An acidic protein surface poses a particular chemical problem. Its carboxylates are well solvated, and a binder that covers them must replace the lost water with hydrogen bonds or positive charge, while finding some nonpolar surface to rest against. The target here, a phage protein, presented such a site across its strands and loops, and the binder was an antibody Fv.

Target sequence: MITKESRFRVIGGETASFNIGDVIRPVKFINNKWMIGHNYRQSLPFNELEDGTYECVSDVSGKLLAKIERIK

Starting Fv: VH: QVQLVQSGAEVKKPGASVKVSCKASGYTFTDYNMNWVRQAPGQGLEWIGVINPERDKTWLDQKFKDRVTITVDKSTSTAYMELSSLRSEDTAVYYCARSDREYYLLDYWGQGTLVTVSS VL: EIVLTQSPATLSLSPGERATLSCRASESLGNFLYSFLNWFQQKPGQPPKLLIHAASTLASGVPSRFSGSGSGTDFTLTISSLEPEDFAVYFCQQRRGTLKTFGGGTKVEIK

Modelled complex:
Amino acid sequence: MITKESRFRVIGGETASFNIGDVIRPVKFINNKWMIGHNYRQSLPFNELEDGTYECVSDVSGKLLAKIERIK
Amino acid sequence: QVQLVQSGAEVKKPGASVKVSCKASGYTFTDYNMNWVRQAPGQGLEWIGVINPERDKTWLDQKFKDRVTITVDKSTSTAYMELSSLRSEDTAVYYCARSDREYYLLDYWGQGTLVTVSS
Amino acid sequence: EIVLTQSPATLSLSPGERATLSCRASESLGNFLYSFLNWFQQKPGQPPKLLIHAASTLASGVPSRFSGSGSGTDFTLTISSLEPEDFAVYFCQQRRGTLKTFGGGTKVEIK
């Protein structure tokens, strides 16, 4: 279960907002879903993948912005 | 050589259950995920769900959550899909299809299993 | 809810002609676009076969007469010069998280 104590490491993706190796966290709970990032203003929605990792995909373009793995 | 071999055709009555098997060979079974996709006669493809055999975790399309169970037997490299409370509209060819863990592509498919539901 | 709409439903052409098949993704709340679009070919009595992934990357062993393009919500499969073995049904497919969705298909048939 994902909570505000959960932690994720960025392992891929092509956004200037996150670097590979960054540790990000749930920062905003909207519409029954967590948004994750470094802070409240720079947060993204994410979806679980079938390998147990997660992806952040742009709501506007559909572009893969980040791939992340749960560490906590 | 990757190969997915499915169990034979089934004829069922409404209200029954069906369990289709898919035996994998030619690759390390737990390194890939296994999907189930169906196709009603003359119709398009409908994704049902996927299992990660390494984690023994499943994800289903919401439409099927109450009626489908996807399982694996790692010792025989075999995946199973069970569909319960069958209706005539469940008549279809059921495919297994493996997916990779890099791009999640449905790269190899079984030969299909026809399930016919008739009164 | 995500819907893939393929057009035309049927494309009647002769060998040697150019085929152009369309796949359009619907928008969900929040105006979303998919970049993980794949194309499959299905001949009668056979399972689908992967042709193209990531909109434009040919799968292994697929002839160069097949090409894919597009981005956002609008995607195209092109067959530059139809061969007899190309008369089949073609499906687009997209992924969001674990969820996979297929279009309704375009049947390419002999005129």
């Amino acid at each position: 279960m994902i909570t505000k104590e959960s932690r994720f490491r960025v392992i891929g993706g092509e956004t200037a907002s996150f670097n590979i190796g960054d540790v990000i966290r749930p920062v905003k709970f909207i519409n029954n879903k967590w948004m994750i990032g470094h802070n409240y203003r720079q947060s993204l929605p994410f979806n679980e993948l079938e390998d147990g990792t997660y992806e952040c995909v742009s709501d506007v373009s559909g572009k893969l912005l980040a791939k992340i793995e749960r560490i906590k | 050589q990757v190969q997915l071999v499915q169990s034979g055709a089934e004829v069922k009555k409404p209200g029954a259950s069906v369990k289709v098997s898919c035996k994998a060979s030619g690759y390390t079974f737990t390194d890939y995920n296994m999907n189930w996709v169906r196709q009603a006669p003359g119709q398009g493809l409908e994704w049902i769900g996927v299992i990660n055999p390494e984690r023994d975790k499943t994800w289903l399309d919401q439409k099927f959550k109450d009626r489908v169970t996807i399982t694996v037997d790692k010792s025989t490299s075999t995946a199973y899909m069970e569909l319960s409370s069958l209706r005539s509209e469940d008549t279809a060819v059921y495919y297994c299809a493996r997916s990779d863990r890099e791009y999640y592509l449905l790269d190899y498919w079984g030969q299909g299993t026809l399930v016919t539901v008739s009164s | 809810e995500i819907v893939l709409t393929q057009s035309p439903a049927t494309l009647s052409l002769s060998p040697g002609e150019r085929a152009t098949l369309s796949c359009r993704a619907s928008e969900s709340l929040g105006n979303f676009l998919y970049s993980f679009l794949n194309w499959f070919q299905q001949k009668p009595g056979q399972p689908p076969k992967l042709l193209i992934h990531a909109a434009s990357t040919l799968a292994s062993g697929v002839p160069s007469r097949f090409s894919g393009s597009g981005s956002g919500t609008d995607f195209t499969l092109t067959i530059s010069s139809l061969e007899p073995e190309d008369f089949a049904v073609y499906f687009c497919q997209q992924r969001r998280g674990t969820l996979k969705t297929f279009g309704g298909g375009t049947k390419v048939e002999i005129k």

All structures and binding outcomes described here came from computation, and none from experiment. Binder residues carry the prefix HC (heavy chain) or LC (light chain), while unprefixed residues belong to the target. Numbering runs sequentially along each chain and follows no antibody convention.

In the starting model, E50 was surrounded by hydrogen bonds from HC N33, HC N52 and HC S99 and a salt bridge from LC K100. HC K57 paired with E48, and LC R95 with E55. Each mutant was made from, and compared with, the best design at the time, called the parent.

## Mutant 1: HC 55 and LC 33

The mutant combining HC R55->K and LC L33->R was predicted to bind more avidly than the parent. In CDR-H2, the arginine had donated a hydrogen bond to the backbone of D51, whereas the lysine simply lay against that residue. In CDR-L1, the leucine had only grazed S61, G62 and K63, but the arginine formed a salt bridge with E14. LC Y34 also settled against E14 and L64, and LC S28 against S61. The new charge pair was a plausible source of the gain, although neither mutation was tested alone. Both were carried forward.

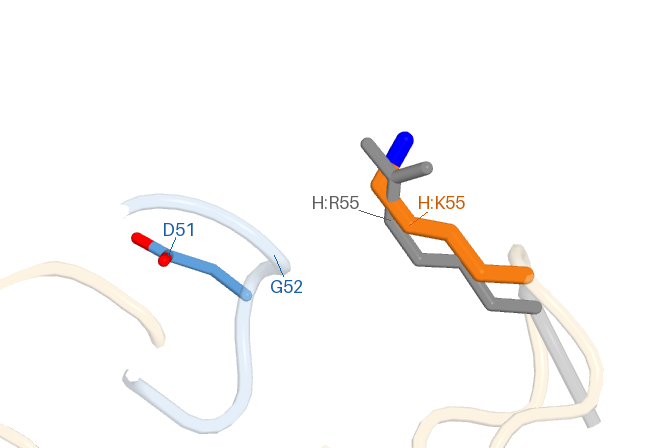
HC R55->K beside D51 and G52, with the old side chain in gray, the new one in orange and target residues in blue. Throughout, dashed lines are the polar contacts of just the one model drawn; the discussion ignores those that don't recur across predictions.

## Mutant 2: LC 32 and 98

In comparison to the parent, the binder carrying LC F32->Y and LC T98->Y showed essentially no change in predicted affinity. Neither ring at LC 32 made a lasting contact. In CDR-L3, LC Y98 kept the threonine's main-chain hydrogen bond to E48 and extended its packing from L49 and E50 to E48. LC Y34 gained contact with K63, but HC N52 lost its bond to the E50 backbone, LC S28 its packing on S61 and LC R96 its contact with V57. Gains and losses may have cancelled, and the parent was retained.

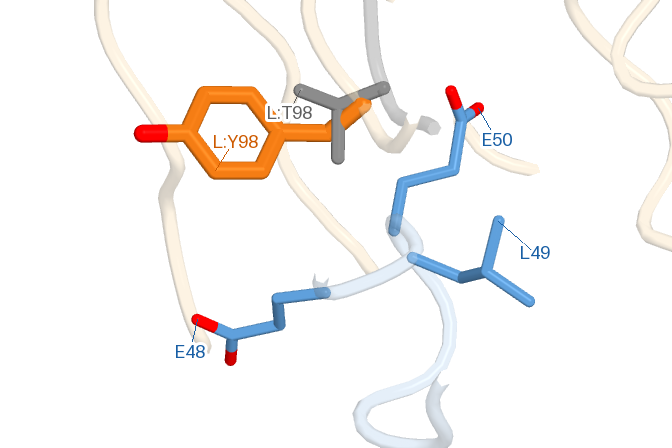
LC T98->Y beside E48, L49 and E50.

## Mutant 3: HC 104

Carrying HC Y104->D, the binder was severely impaired in predicted binding. The CDR-H3 tyrosine had rested on L49, E50 and D51 and hydrogen-bonded to D51 and K67. The mutant could not be placed reliably on the target. Loss of the tyrosine's close fit was the likely cause, perhaps compounded by bringing a carboxylate near E50 and D51. The mutation was discarded.

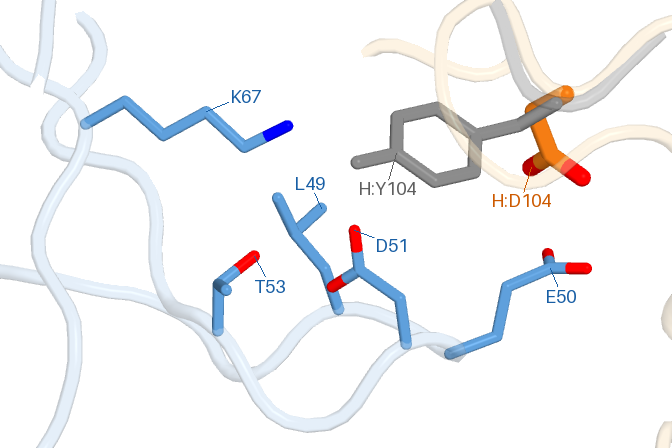
HC Y104->D laid onto the parent's pose, near L49, E50, D51 and K67.

## Mutant 4: HC 99 and 101

Together, HC S99->K and HC R101->F were predicted to weaken binding greatly. Within CDR-H3, the serine had hydrogen-bonded to E50 and the arginine had lain against D51, but no dependable complex emerged for their replacements. Lysine might seem a natural partner for E50, yet a long side chain may not have fitted where serine already reached. Phenylalanine also removed a positive charge beside D51. Either could have been responsible, and neither was kept.

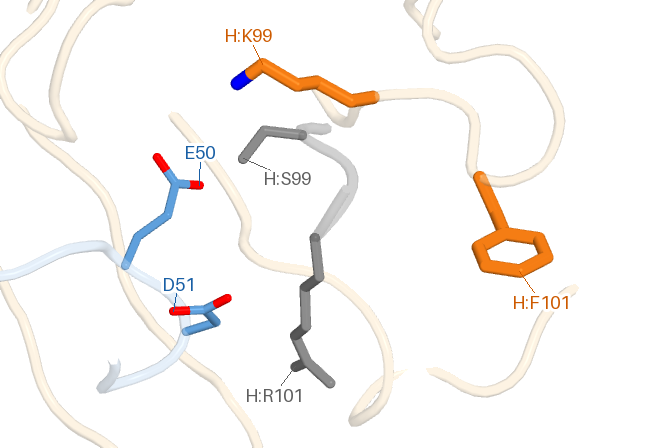
HC S99->K and HC R101->F laid onto the parent's pose, with E50 and D51.

## Mutant 5: LC 28, 32 and 98

The variant with LC S28->R, LC F32->Y and LC T98->Y was expected to bind about as tightly as the parent. The CDR-L1 serine had touched S61 and bonded to its backbone; the arginine bonded to the backbone of V60 instead. LC Y32 only brushed G62 and K63, LC Y98 again added packing on E48, and LC R96 again left V57. Trading one backbone partner for its neighbor apparently offered little, and the parent stood.

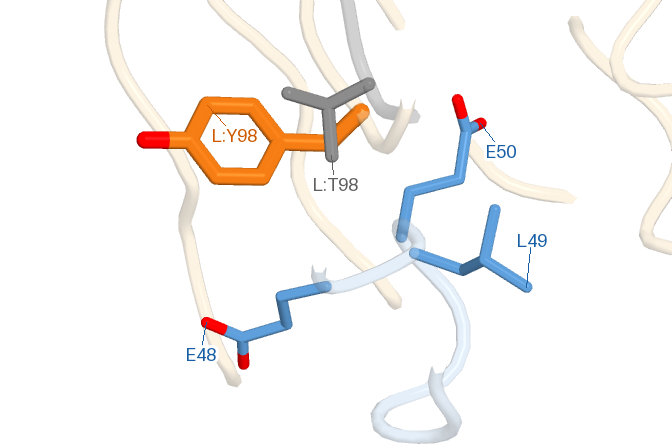
LC T98->Y in this triple mutant, with E48, L49 and E50.

## Mutant 6: LC 30

The LC G30->L mutant was predicted to bind far less avidly than the parent. This CDR-L1 glycine had formed a main-chain hydrogen bond with S61, and with leucine the binding mode became uncertain. Glycine allows close approach and backbone angles that are unfavorable for other residues, so leucine probably crowded the target loop or reshaped CDR-L1. Glycine was retained.

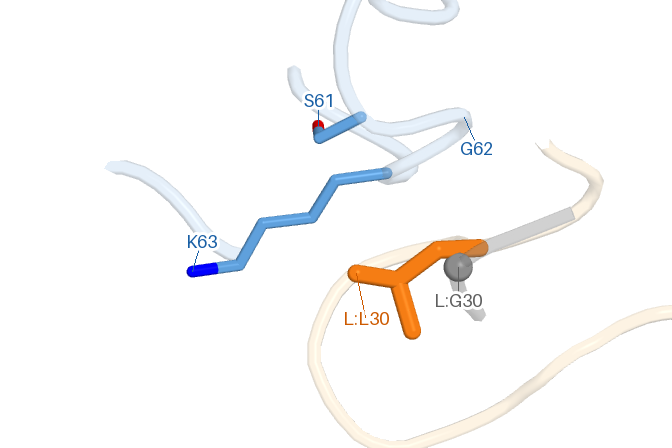
LC G30->L laid onto the parent's pose, beside S61, G62 and K63.

## Mutant 7: HC 50, LC 28 and LC 31

Relative to the parent, the binder carrying HC V50->Y, LC S28->I and LC N31->H showed a large loss of computed affinity. HC V50, in CDR-H2, had packed against E50, LC S28 had bonded to the S61 backbone, and LC N31 had lightly touched K63. No trustworthy pose remained to show which change mattered. Tyrosine may have overfilled the space beside E50, and isoleucine has no side-chain hydrogen-bond donor. None of these mutations was kept.

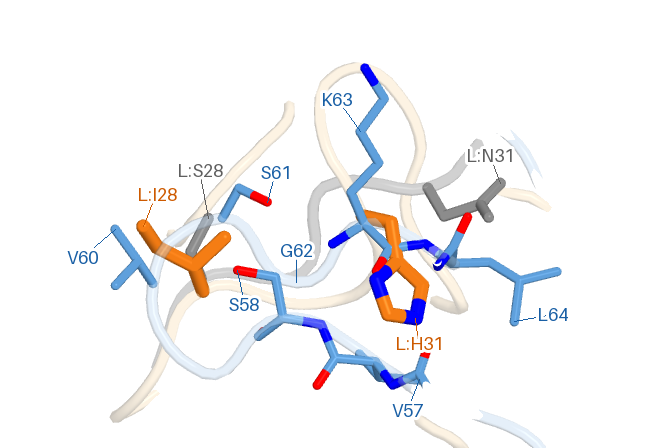
LC N31->H and LC S28->I laid onto the parent's pose, along the target segment from C56 to L65.

## Mutant 8: HC 50, HC 104 and LC 29

With HC V50->T, HC Y104->L and LC L29->F, the binder was heavily impaired in modelled binding. HC V50 and HC Y104 had both lain against E50, while LC L29 had scarcely reached S61. The mutant had no well-defined position on the target. Leucine lacks tyrosine's flat ring and hydroxyl, which made HC 104 a reasonable suspect in light of mutant 3, though the other mutations could have contributed. The parent was unchanged.

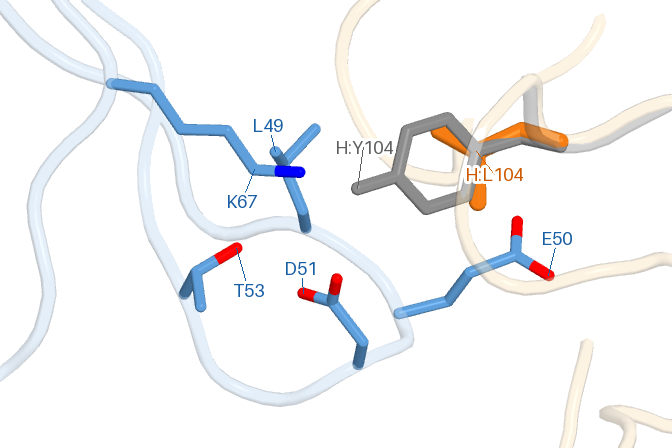
HC Y104->L laid onto the parent's pose, near L49, E50, D51 and K67.

## Mutant 9: LC 28, 36 and 98

The combination of LC S28->R, LC F36->G and LC T98->Y strengthened predicted binding. LC R28 and LC Y98 behaved as in mutant 5, while glycine gave up the CDR-L1 phenylalanine's contact with V57. LC R96 shifted from V57 to N47, and HC W59 took up packing on D51 as HC R101 and HC Y104 relinquished it.

This mutant differed from mutant 5 only at LC 32 and LC 36. Removing the ring at LC 36 may have let the interface settle differently, but that mutation was never isolated, and the contacts alone did not explain the gain. All three mutations entered the parent.

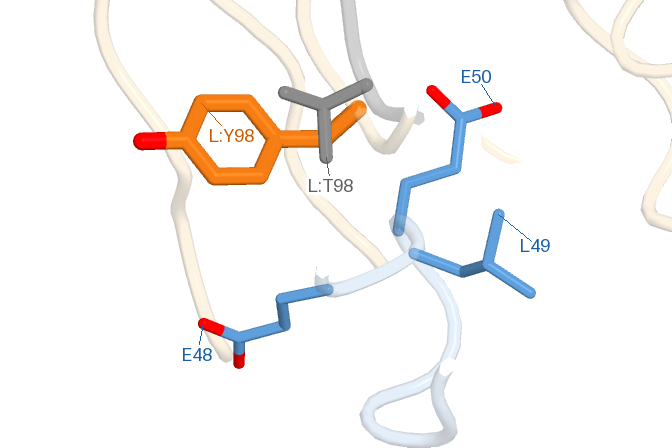
LC T98->Y in the mutant also bearing LC R28 and LC G36, with E48, L49 and E50.

## Mutant 10: HC 101 and LC 32

The HC R101->K, LC F32->Y variant was expected to bind more tightly than the parent. HC R101 had by now only skimmed D51 and K67, and the lysine kept its charge without any persistent contact. LC F32 had come to rest on K63; the tyrosine covered G62 as well, and LC R28 gained contact with D59. Tyrosine at LC 32 had brought no evident benefit in mutants 2 and 5, so it may have needed the altered CDR-L1, or the lysine may have supplied the gain. Both mutations were kept.

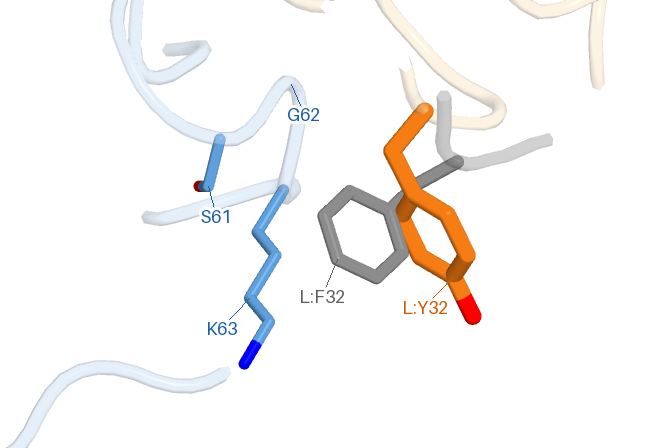
LC F32->Y beside S61, G62 and K63.

## Mutant 11: HC 55 and LC 35

The mutant bearing HC K55->E and LC S35->D was predicted to bind much less avidly than the parent. The lysine's faint contact with D51 disappeared with glutamate, and LC 35, in CDR-L1, exchanged packing on G62 for packing on V57. These small changes hardly accounted for the result. More probably, losing a cation and adding two carboxylates worsened the electrostatics against an acidic surface, an effect that needs no direct contact. Both mutations were dropped.

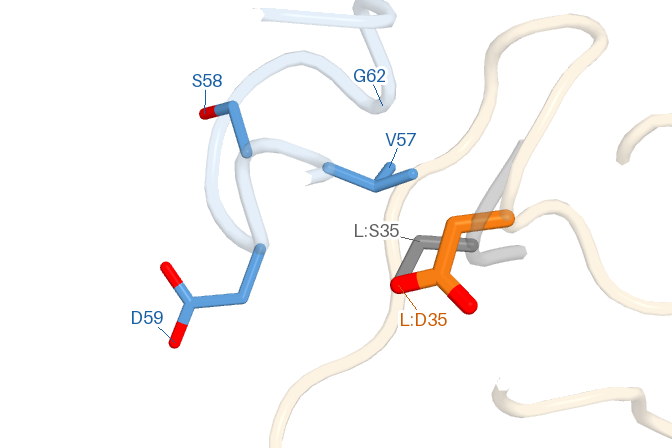
LC S35->D among V57, S58, D59 and G62.

## Mutant 12: HC 59, 99 and 104

Compared with the parent, the binder carrying HC W59->H, HC S99->R and HC Y104->V showed a steep fall in predicted affinity. The CDR-H2 tryptophan had hydrogen-bonded to E48 and covered E48, E50 and D51. HC S99 had bonded to E50, and HC Y104 had rested on L49 and E50. No credible complex was obtained. Shrinking both aromatic residues while enlarging HC 99 probably disrupted the pocket around E50, although their shares could not be separated. The parent was retained.

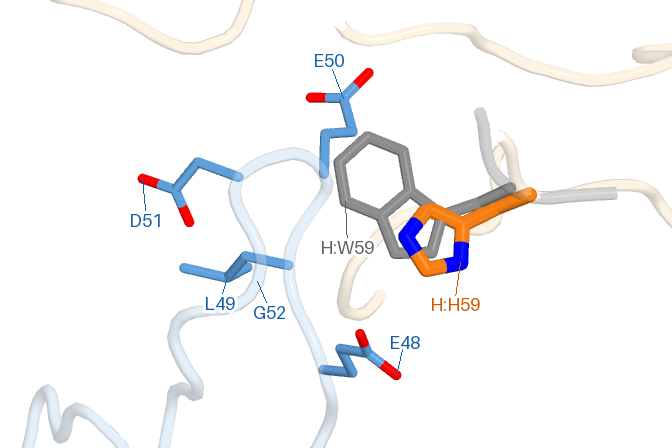
HC W59->H beside the target stretch from E48 to G52.

## Mutant 13: LC 100

Carrying LC K100->R, the binder was essentially unchanged in predicted binding. Arginine preserved this CDR-L3 position's salt bridge with E50. Contacts appeared between HC K55 and D51, HC Y104 and K67, and LC Y32 and E14, without evident benefit. Either cation seemed adequate, and lysine stayed.

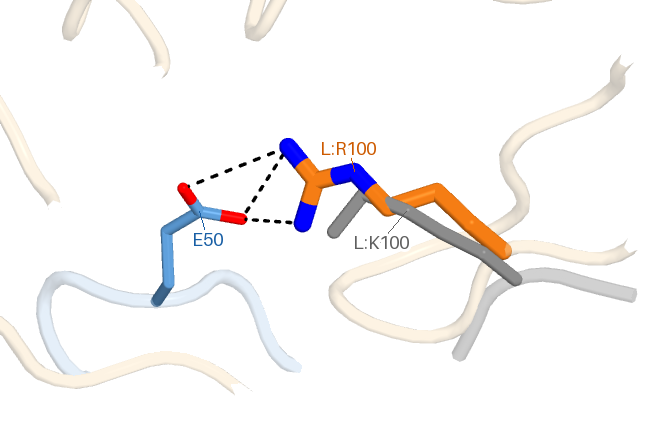
LC K100->R beside E50.

## Mutant 14: HC 33, HC 104 and LC 98

Jointly, HC N33->R, HC Y104->W and LC Y98->H weakened computed binding drastically. The CDR-H1 asparagine had hydrogen-bonded to E50, HC Y104 had covered L49 and E50, and LC Y98 had lain on E48 and bonded to its backbone. The mutant's placement was unreliable. Arginine and tryptophan both added bulk around an already enclosed glutamate, so crowding was a plausible cause, though no single mutation could be blamed. None was adopted.

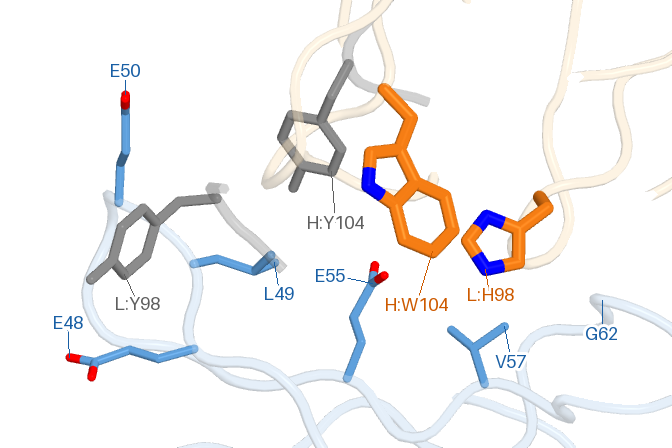
HC Y104->W and LC Y98->H laid onto the parent's pose, with E48, L49, E50 and E55.

## Mutant 15: HC 99

The HC S99->G variant was predicted to bind more tightly than the parent. Glycine gave up the serine's hydrogen bond to E50, HC W59 lost its packing on E48, and nothing new appeared, so the contacts did not explain the gain. E50 had other polar partners, and extra room or backbone freedom may have been worth more than the hydroxyl. That reading also fitted the poor predictions for mutants containing lysine or arginine here. The glycine was carried forward.

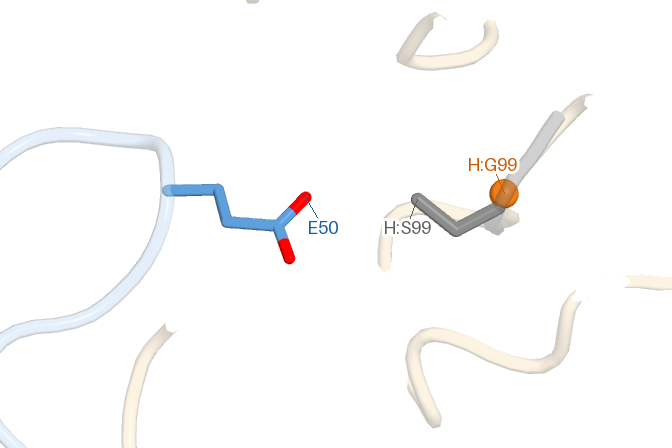
HC S99->G beside E50.

## Mutant 16: LC 32 and 97

The mutant with LC Y32->E and LC G97->V was expected to bind far less avidly than the parent. The tyrosine had covered G62 and K63, and the CDR-L3 glycine had hydrogen-bonded through its backbone to E55. No convincing pose was found. Glutamate might have paired with K63, but it removed a ring and added negative charge, while branched valine may have distorted CDR-L3. Their effects were not separable, and both were discarded.

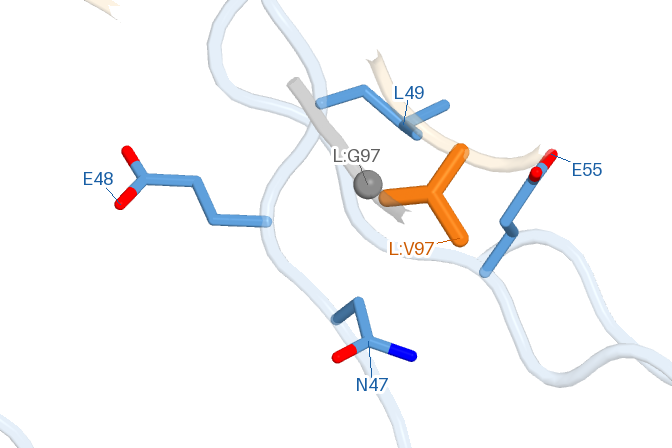
LC G97->V laid onto the parent's pose, near N47, E48, L49 and E55.

## The resulting design and its site

The best design was mutant 15, which had a confidently modelled interface and was predicted to bind far better than the starting Fv. It carried HC R55->K, HC S99->G and HC R101->K, together with LC S28->R, LC F32->Y, LC L33->R, LC F36->G and LC T98->Y.

Final Fv: VH: QVQLVQSGAEVKKPGASVKVSCKASGYTFTDYNMNWVRQAPGQGLEWIGVINPEKDKTWLDQKFKDRVTITVDKSTSTAYMELSSLRSEDTAVYYCARGDKEYYLLDYWGQGTLVTVSS VL: EIVLTQSPATLSLSPGERATLSCRASERLGNYRYSGLNWFQQKPGQPPKLLIHAASTLASGVPSRFSGSGSGTDFTLTISSLEPEDFAVYFCQQRRGYLKTFGGGTKVEIK

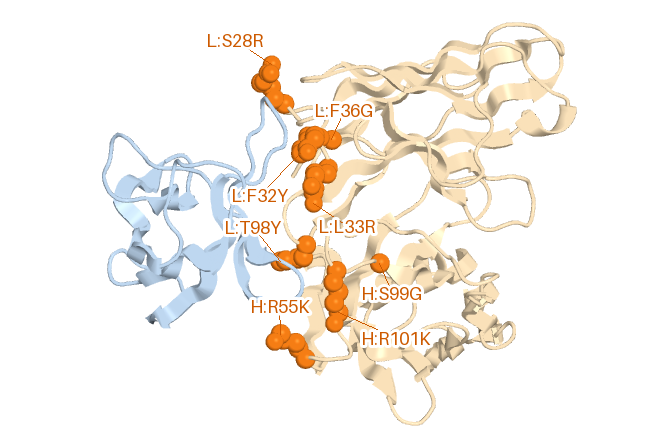
The final complex, with the target in pale blue, the binder in pale orange and side chains that differ from the start as orange spheres.

The predictions favored a close-fitting pocket around E50, with amides at HC N33 and HC N52, a compact side chain at HC V50, aromatic walls from HC W59 and HC Y104, and lysine or arginine at LC 100. The flanking glutamates were met by cations, HC K57 for E48 and LC R95 for E55, supported by main-chain hydrogen bonds from LC Y98 and LC G97, respectively. In CDR-L1, LC Y32 covered G62 and K63, LC Y34 covered E14, V57 and L64, and LC R28 lay against D59. The early salt bridge from LC R33 to E14 was absent from the final model.

The predictions also favored glycine at LC 30 and HC 99 and, on evidence from combined mutations only, at LC 36 and LC 97. They argued against replacing HC Y104, adding acidic residues, or forcing long side chains toward E50, even positively charged ones. Charge appeared to suit this target only where the side chain bearing it had room.